Interviewer: The target is a BRCT domain-containing protein from Salmonella enterica, with this sequence: MDNIDEAIGIIQRLTDEGRLTIATYEVPTAPTGSKFQGKGVLFTGIRDAQLETQIIAEGGEIKSGISSAVHILVCKDVNTSSGKAKKAREMGIEIIDVLELRRRLL

The starting minibinder is: NPPPEYLPSVRFVVGNKLMVVQLNQPLKKLSKKELKELKKDLDPKKLGELLIRIFEEKEGVKISEKEKKKAMKQLEENFRDVIEEMDEVIENQ

The predicted pose of the binder on its target:
């Protein structure tokens, strides 16, 4: 027998302690635009669900880790020396900041 | 000005909803022991099924088997990416 109910209790406790955030956001079921068609987007050091939903609406996909499926890394500072930014530069992944992301979504 | 730390998360889309489950602490702040304990218990399939049940409870819905399969694919990829990141952090400690 699965201990799913016990695991839910643990997740609820972590959420209550502020260790974990669980949230849901509305997105379209099909893209309404194509500005990010076929683009995998990864965020580092910044999370913005409204921007993520806008990317999905424009045909993009939000990635959770660096891989060849990532085409754009969004970061707070394009000069960052984080490990993900370093990997992105080595892989030729485009790095932009939030201001540039917002410009592309207009 | 130090670079901002990435917060690990998994995310998946069902219908018109995007669910995000985020750890509110960078992996680098966890000890090697904590990372190994988390990795030991990380089973992408079982955790994915758990998160789908949490989504159903939170949204008050029952998703179809077709939707579950799509969500599980997203979740399994997300969890594997997190495991790779954990391995990198452990290796660099």
């Amino acid at each position: 027998m699965d201990n799913i109910d016990e695991a839910i209790g643990i997740i609820q406790r972590l959420t209550d302690e502020g260790r974990l955030t669980i949230a849901t956001y509305e997105v379209p079921t099909a893209p309404t635009g194509s500005k990010f068609q076929g683009k995998g987007v990864l965020f580092t050091g910044i999370r913005d669900a409204q921007l993520e939903t806008q990317i999905i609406a424009e045909g993009g996909e939000i990635k959770s880790g660096i891989s060849s499926a990532v085409h754009i890394l969004v970061c707070k500072d394009v000069n960052t020396s984080s490990g993900k930014a370093k990997k992105a530069r080595e892989m030729g992944i485009e790095i932009i900041d939030v201001l540039e992301l917002r410009r592309r979504l207009l | 000005n130090p670079p901002p730390e990435y917060l690990p998360s998994v995310r998946f889309v069902v219908g018109n909803k995007l669910m995000v489950v985020q750890l509110n602490q960078p992996l680098k702040k966890l000890s090697k022991k904590e990372l190994k304990e988390l990795k030991k218990d990380l089973d992408p399939k079982k955790l994915g099924e758990l998160l789908i049940r949490i989504f159903e409870e939170k949204e008050g819905v029952k998703i179809s088997e077709k939707e579950k399969k799509k969500a599980m694919k997203q979740l399994e990829e997300n969890f594997r990416d997190v495991i790779e990141e954990m391995d990198e952090v452990i290796e660099n400690q």

Designer: All structures and binding effects here are computed by a model, not measured.

Interviewer: What does R11E+E59Q do to the binder?

Designer: Predicted affinity is essentially unchanged, so the parent sequence stays. Binder Arg11 pairs with target Glu52 but sits near the like-charged Arg47. Glutamate reverses that, pairing with Arg47 while facing Glu52, so the effects may cancel. Binder Gln59 loses the hydrogen bond Glu59 makes to target Thr24.

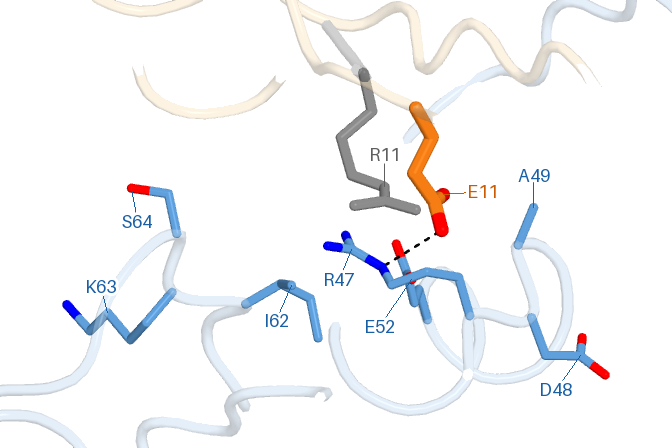
R11E near target Arg47 and Glu52, with the old side chain gray, the new one orange and target residues blue. These views use one predicted model apiece and draw its polar contacts as dashes; the text follows the consensus of the predictions, so the two can differ.

Interviewer: And R11K+E85Y?

Designer: It is computed to be neutral and is not kept. Lysine preserves the salt bridge to target Glu52, giving up both the packing and the charge conflict with target Arg47. Neither residue at binder position 85 makes a lasting contact.

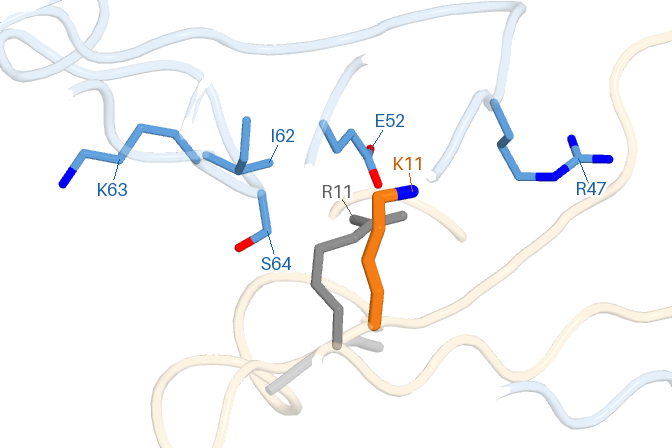
R11K with target Arg47 and Glu52.

Interviewer: What about P3L?

Designer: No real change in binding is predicted, and Pro3 stays. This binder loop proline grazes target Thr80, while leucine rests against target Val98, a hydrophobic contact that apparently adds little.

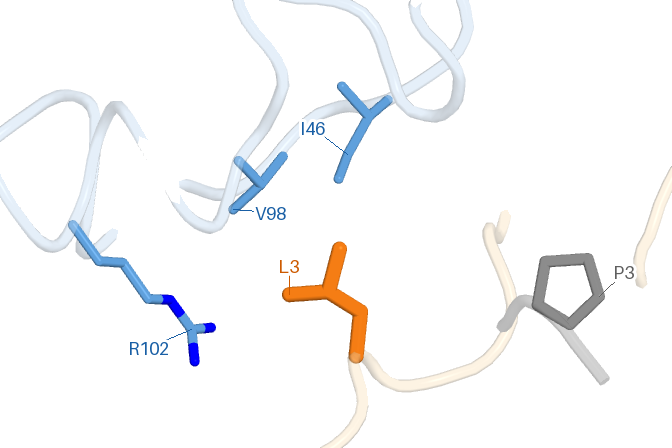
P3L near target Val98, with the old binder overlaid on the new pose.

Interviewer: How does L18M+L50E fare?

Designer: It is predicted to improve binding and becomes the parent sequence. Binder Met18 keeps the backbone hydrogen bond to target Tyr25, and its flexible side chain adds packing against Tyr25 and Val27. In the binder's second helix, Leu50 lies against target Ile4, Ala7 and Ile8. Glu50 instead meets target Gly9, Ile10 and Ile11 and hydrogen-bonds to the backbone from Ile10 to Gln12, which leucine's side chain cannot do. Either edit could be responsible.

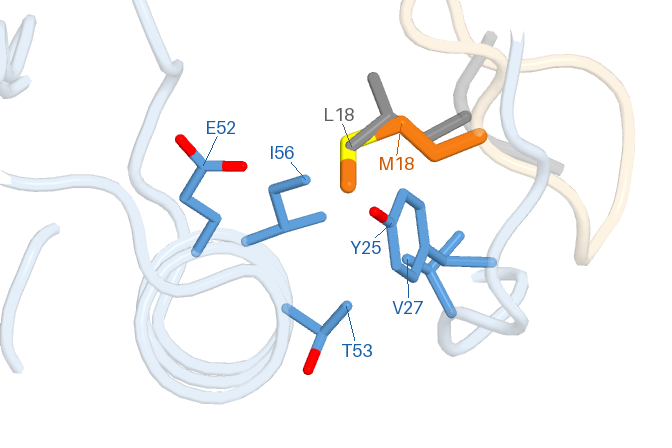
L18M with target Tyr25 and Val27.

Interviewer: What happens with V13I+Q74M?

Designer: Predicted affinity holds level, so neither edit is adopted here. In the binder's first strand, Val13 skims target Val27 and Ile56, and isoleucine skims only Val27. Binder position 74 has no persistent contact either way.

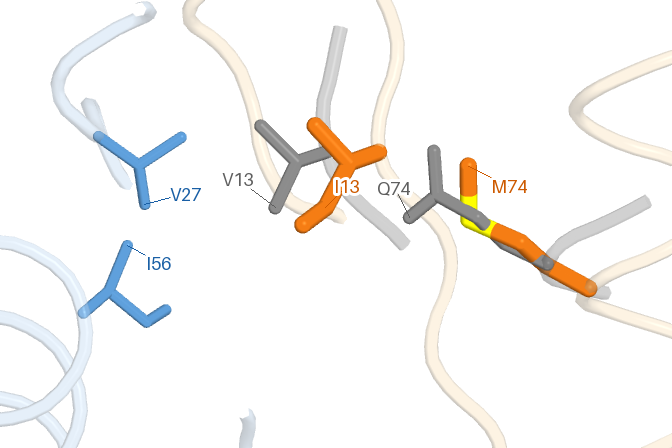
V13I+Q74M, with target Val27 and Ile56.

Interviewer: And E77D+N78D?

Designer: Predicted affinity is much higher, and this mutant becomes the parent sequence. Both positions lie in the binder's third helix. Glu77 pairs with target Lys63, whereas the shorter Asp77 pairs with target Lys84 and nestles against Ser64. Asn78 touches that serine, while Asp78 packs against target Arg47 and forms a salt bridge with it. Short acids seem to suit this basic patch, though their shares of the gain cannot be separated.

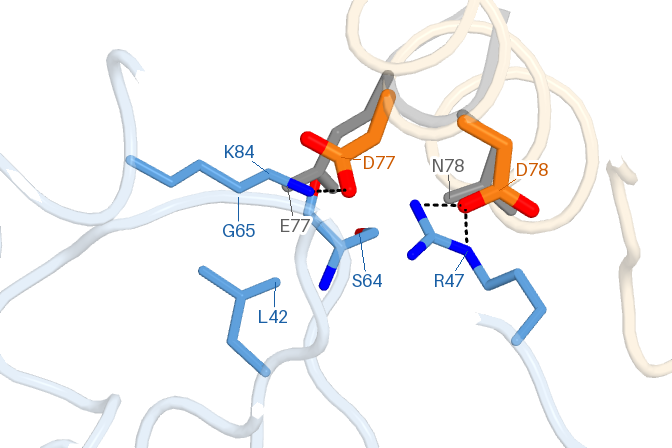
E77D+N78D with target Arg47, Ser64 and Lys84, the old binder overlaid on the new pose.

Interviewer: What comes of R80K+E84L?

Designer: It is expected to hurt badly and is dropped. Binder Glu84 sits against target Ser82 and hydrogen-bonds to the Gly83 backbone; leucine does neither. Binder Lys80 loses Arg80's faint touch on target Ser64. The salt bridges from binder Asp77 to target Lys84 and binder Asp81 to target Arg47 also disappear, suggesting a wider disturbance of the helix's fit.

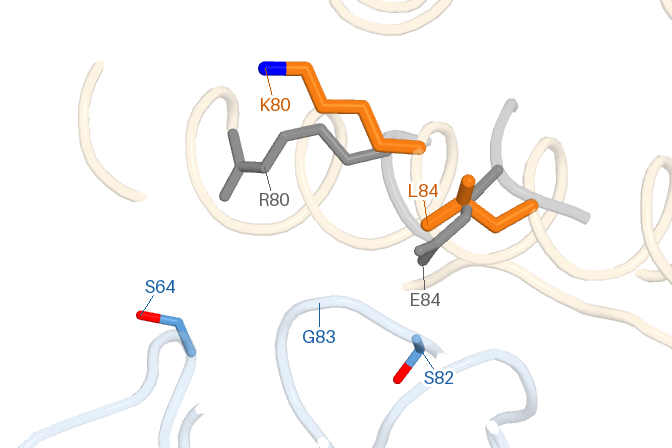
R80K+E84L with target Ser64, Ser82 and Gly83.

Interviewer: What about K58R?

Designer: The computed effect is negligible, so Lys58 remains. Arginine in the binder's second helix makes fuller contact with target Ile22 than lysine does, with no evident benefit.

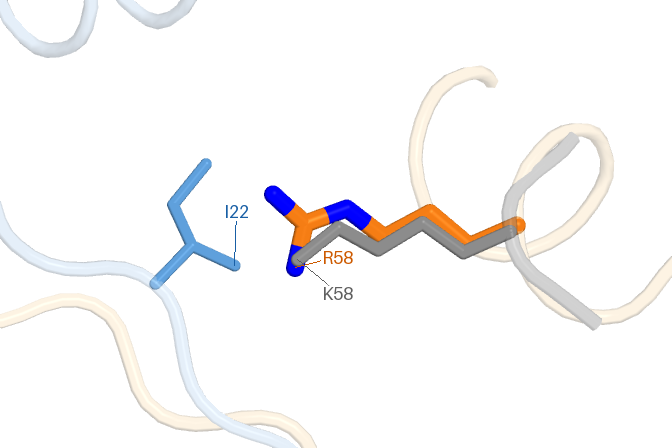
K58R beside target Ile22.

Interviewer: How about N16H+E85D?

Designer: Binding is predicted to stay about the same, as does the parent sequence. Binder His16 retains the loop's backbone hydrogen bond to target Val27 and adds contact with Thr29. Binder Asp85 turns a glancing contact with target Lys76 into a salt bridge. The contacts don't explain why these additions yield nothing.

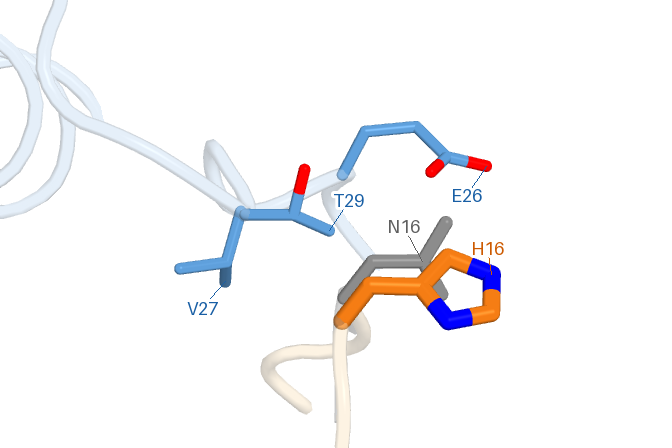
N16H with target Val27 and Thr29.

Interviewer: And N16I+E50M?

Designer: This pair is computed to be strongly unfavorable and is discarded. Binder Ile16 still bonds to target Val27 through its backbone. Binder Met50 lies against target Ile8 and Ile11, losing the glutamate's hydrogen bonds to the target backbone. That is a plausible cause, although the branched isoleucine might also strain the binder's loop.

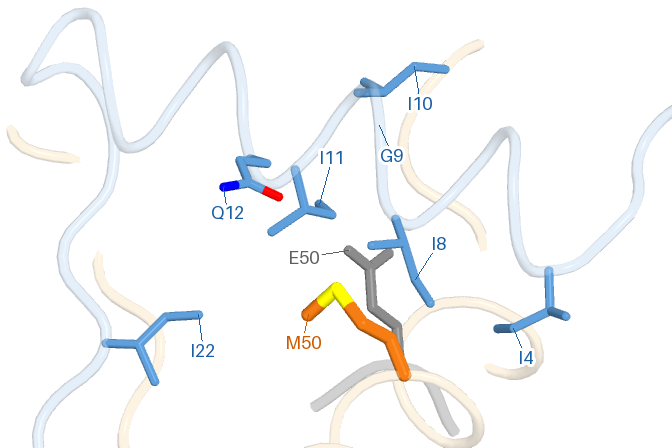
E50M with target Ile8, Ile10, Ile11 and Gln12.

Interviewer: What does G15P+E84D do?

Designer: Predicted affinity is far lower, so it is set aside. Binder Asp84 keeps the charge but seems too short to reach target Ser82 and Gly83, and binder Asp77 again loses target Lys84. Proline removes binder Gly15's light contact with target Thr29 and restricts the loop, so it may share the blame.

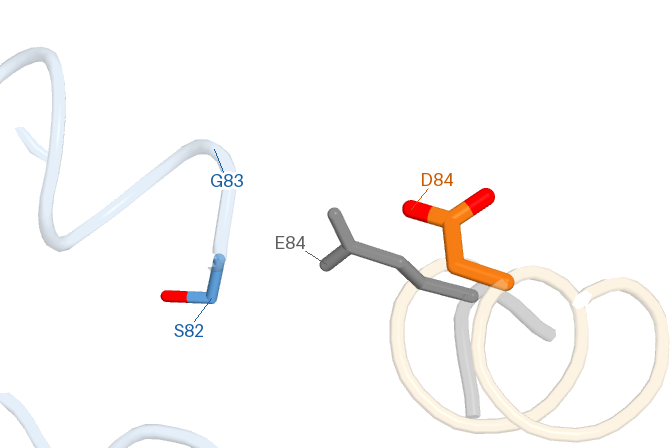
E84D with target Ser82 and Gly83.

Interviewer: What about Q22N+E85N?

Designer: It is predicted to impair binding and is not carried forward. Binder Asn22 keeps the strand's backbone bond to target Thr21, and binder Asn85 brushes target Lys76 as glutamate does. These contacts offer no explanation, though elsewhere binder Leu23 slips off target Leu20 and other packing shifts.

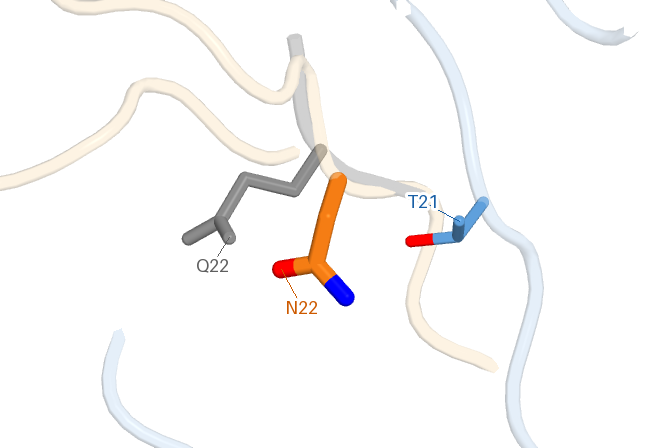
Q22N beside target Thr21.

Interviewer: And D81W?

Designer: That edit is computed to be unfavorable, so Asp81 stays. The binder aspartate forms salt bridges with target Arg47 and Lys84. Tryptophan spreads over target Ser64, Gly65, Ile66 and Lys84 and hydrogen-bonds to the Ser64 backbone, but this apparently cannot replace the charge pairing.

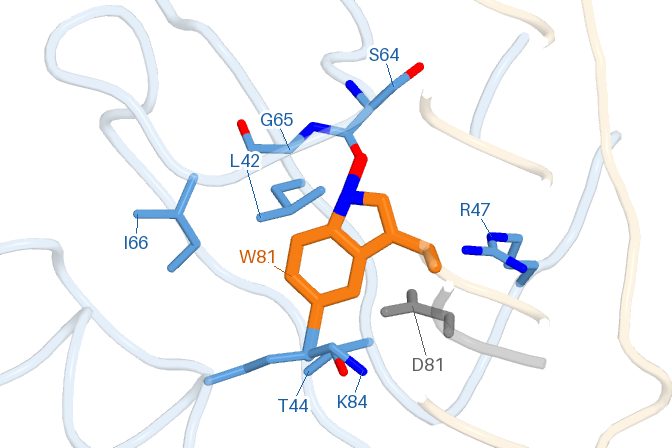
D81W among target Arg47, Ser64, Gly65, Ile66 and Lys84.

Interviewer: How does Y6V+L51V turn out?

Designer: It is expected to hurt, and the parent sequence stands. In the binder's opening loop, Tyr6 spans target Ile46 and Lys76, while valine reaches only Ile46. Binder Val51 still meets target Ile11, as leucine does, but binder Glu50 loses its packing on target Ile10. Smaller side chains probably leave a looser fit.

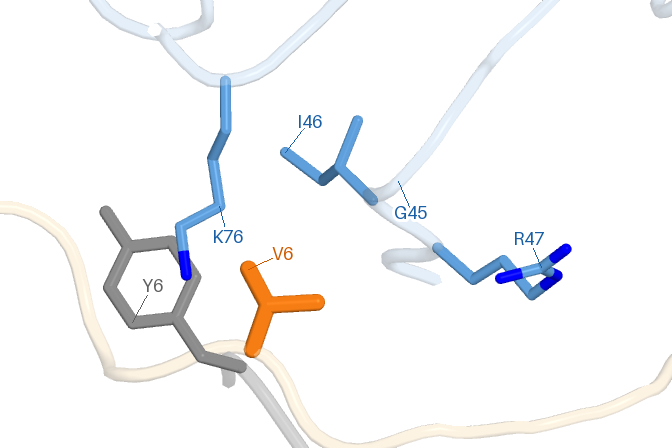
Y6V with target Ile46 and Lys76.

Interviewer: What happens with L47K+Q74M?

Designer: Predicted affinity is higher, making this the parent sequence. Binder Lys47 lies against target Ile10 and Ile11 as leucine does, presumably using its long hydrocarbon stem. Binder Gln74 touches target Ser64, whereas Met74 moves to the hydrophobic Ile62, a natural partner. Binder Ser9 also gains a backbone hydrogen bond to target Arg47, and binder Glu34 a salt bridge to target Arg19. Neither edit can take sole credit.

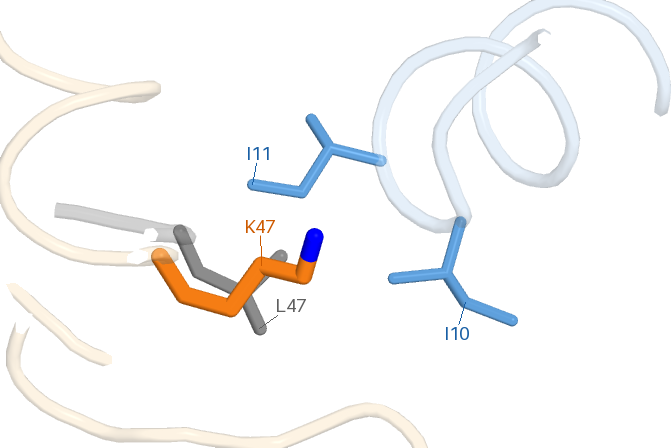
L47K with target Ile10 and Ile11.

Interviewer: And V13I by itself?

Designer: It is predicted to improve binding and joins the parent sequence. Binder Val13 now skims only target Val27, and the larger isoleucine also reaches Ile56, though lightly. Binder Glu85 switches its salt bridge from target Arg47 to Lys76, and binder Asp78 regains its pairing with Arg47. Such faint direct contacts hardly explain the gain. Since the edit made no difference alongside Q74M earlier, its value probably depends on the surrounding sequence.

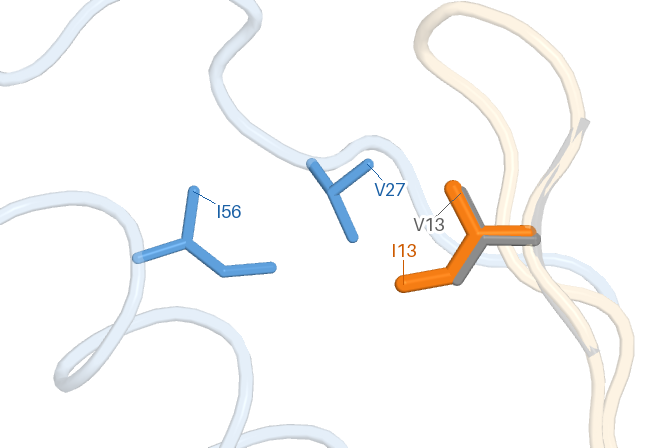
V13I with target Val27 and Ile56.

Interviewer: What about K17R+D78E?

Designer: It is predicted to impair binding severely and is not kept. Binder Arg17 trades lysine's packing on target Thr24 for a hydrogen bond. Binder Glu78 retains the salt bridge to target Arg47 but stops packing against it, and hydrogen-bonds to target Ser64. Binder Asp77, Met74 and Ser9 lose their links to target Lys84, Ile62 and Arg47, respectively. The longer acid may displace the helix, but Arg17 could contribute too.

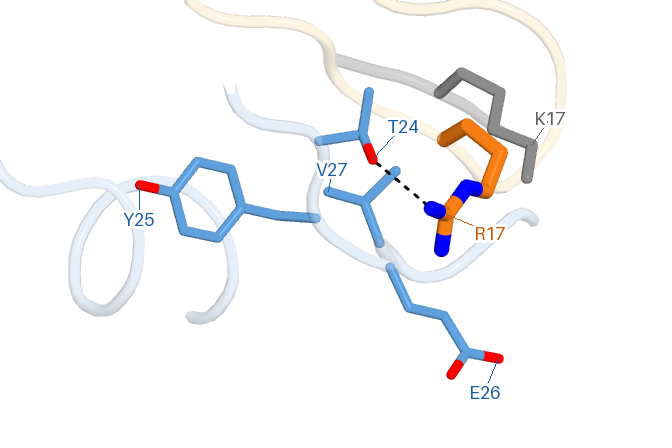
K17R with target Thr24.

Interviewer: Which design comes out best overall?

Designer: The one carrying V13I+L18M+L47K+L50E+Q74M+E77D+N78D. Its predicted affinity is far higher than the starting design's, and its interface is modelled with confidence.

Its sequence is: NPPPEYLPSVRFIVGNKMMVVQLNQPLKKLSKKELKELKKDLDPKKKGEELIRIFEEKEGVKISEKEKKKAMKMLEDDFRDVIEEMDEVIENQ

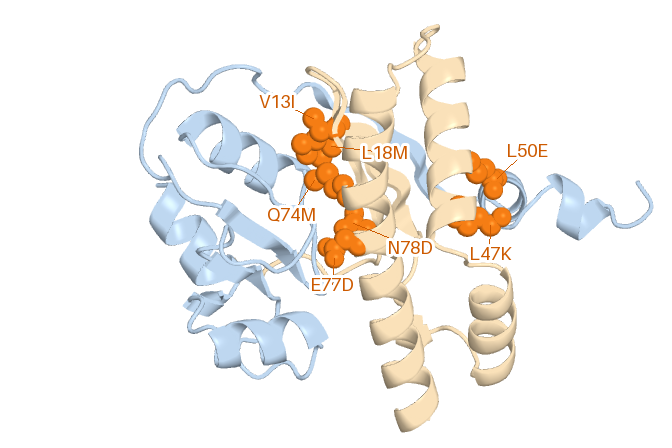
The final complex, with the target pale blue, the binder pale orange and side chains that differ from the start as orange spheres.

Interviewer: So what does this target want from a binder?

Designer: The predictions favor a binder strand and flanking loops, Asn16 to Asn24, bonded along the target's backbone from Arg19 to Val27. Its hydrophobic residues, Met18 through Val21 and Leu23, cover target Leu20, Ile22, Tyr25 and Val27.

They also favor an acidic third helix. Binder Asp77, Asp78 and Asp81 engage target Arg47 and Lys84, while the longer Glu84 reaches the target's Gly83 backbone. Binder Met74 adds packing on target Ile62, and Tyr6 on target Ile46. Against target Ile10 and Ile11, binder Lys47, Glu50 and Leu51 supply long side chains, which need not all be hydrophobic. Isoleucine is preferred at binder position 13 in this setting, while positions 3, 11 and 58 look tolerant.

The clearest thing to avoid is trading binder Asp81's charge for aromatic bulk. On the evidence of paired edits only, the predictions also argue against lengthening binder Asp78, shortening Glu84 or Gln22, making Glu84 or Glu50 hydrophobic, and shrinking Tyr6 and Leu51.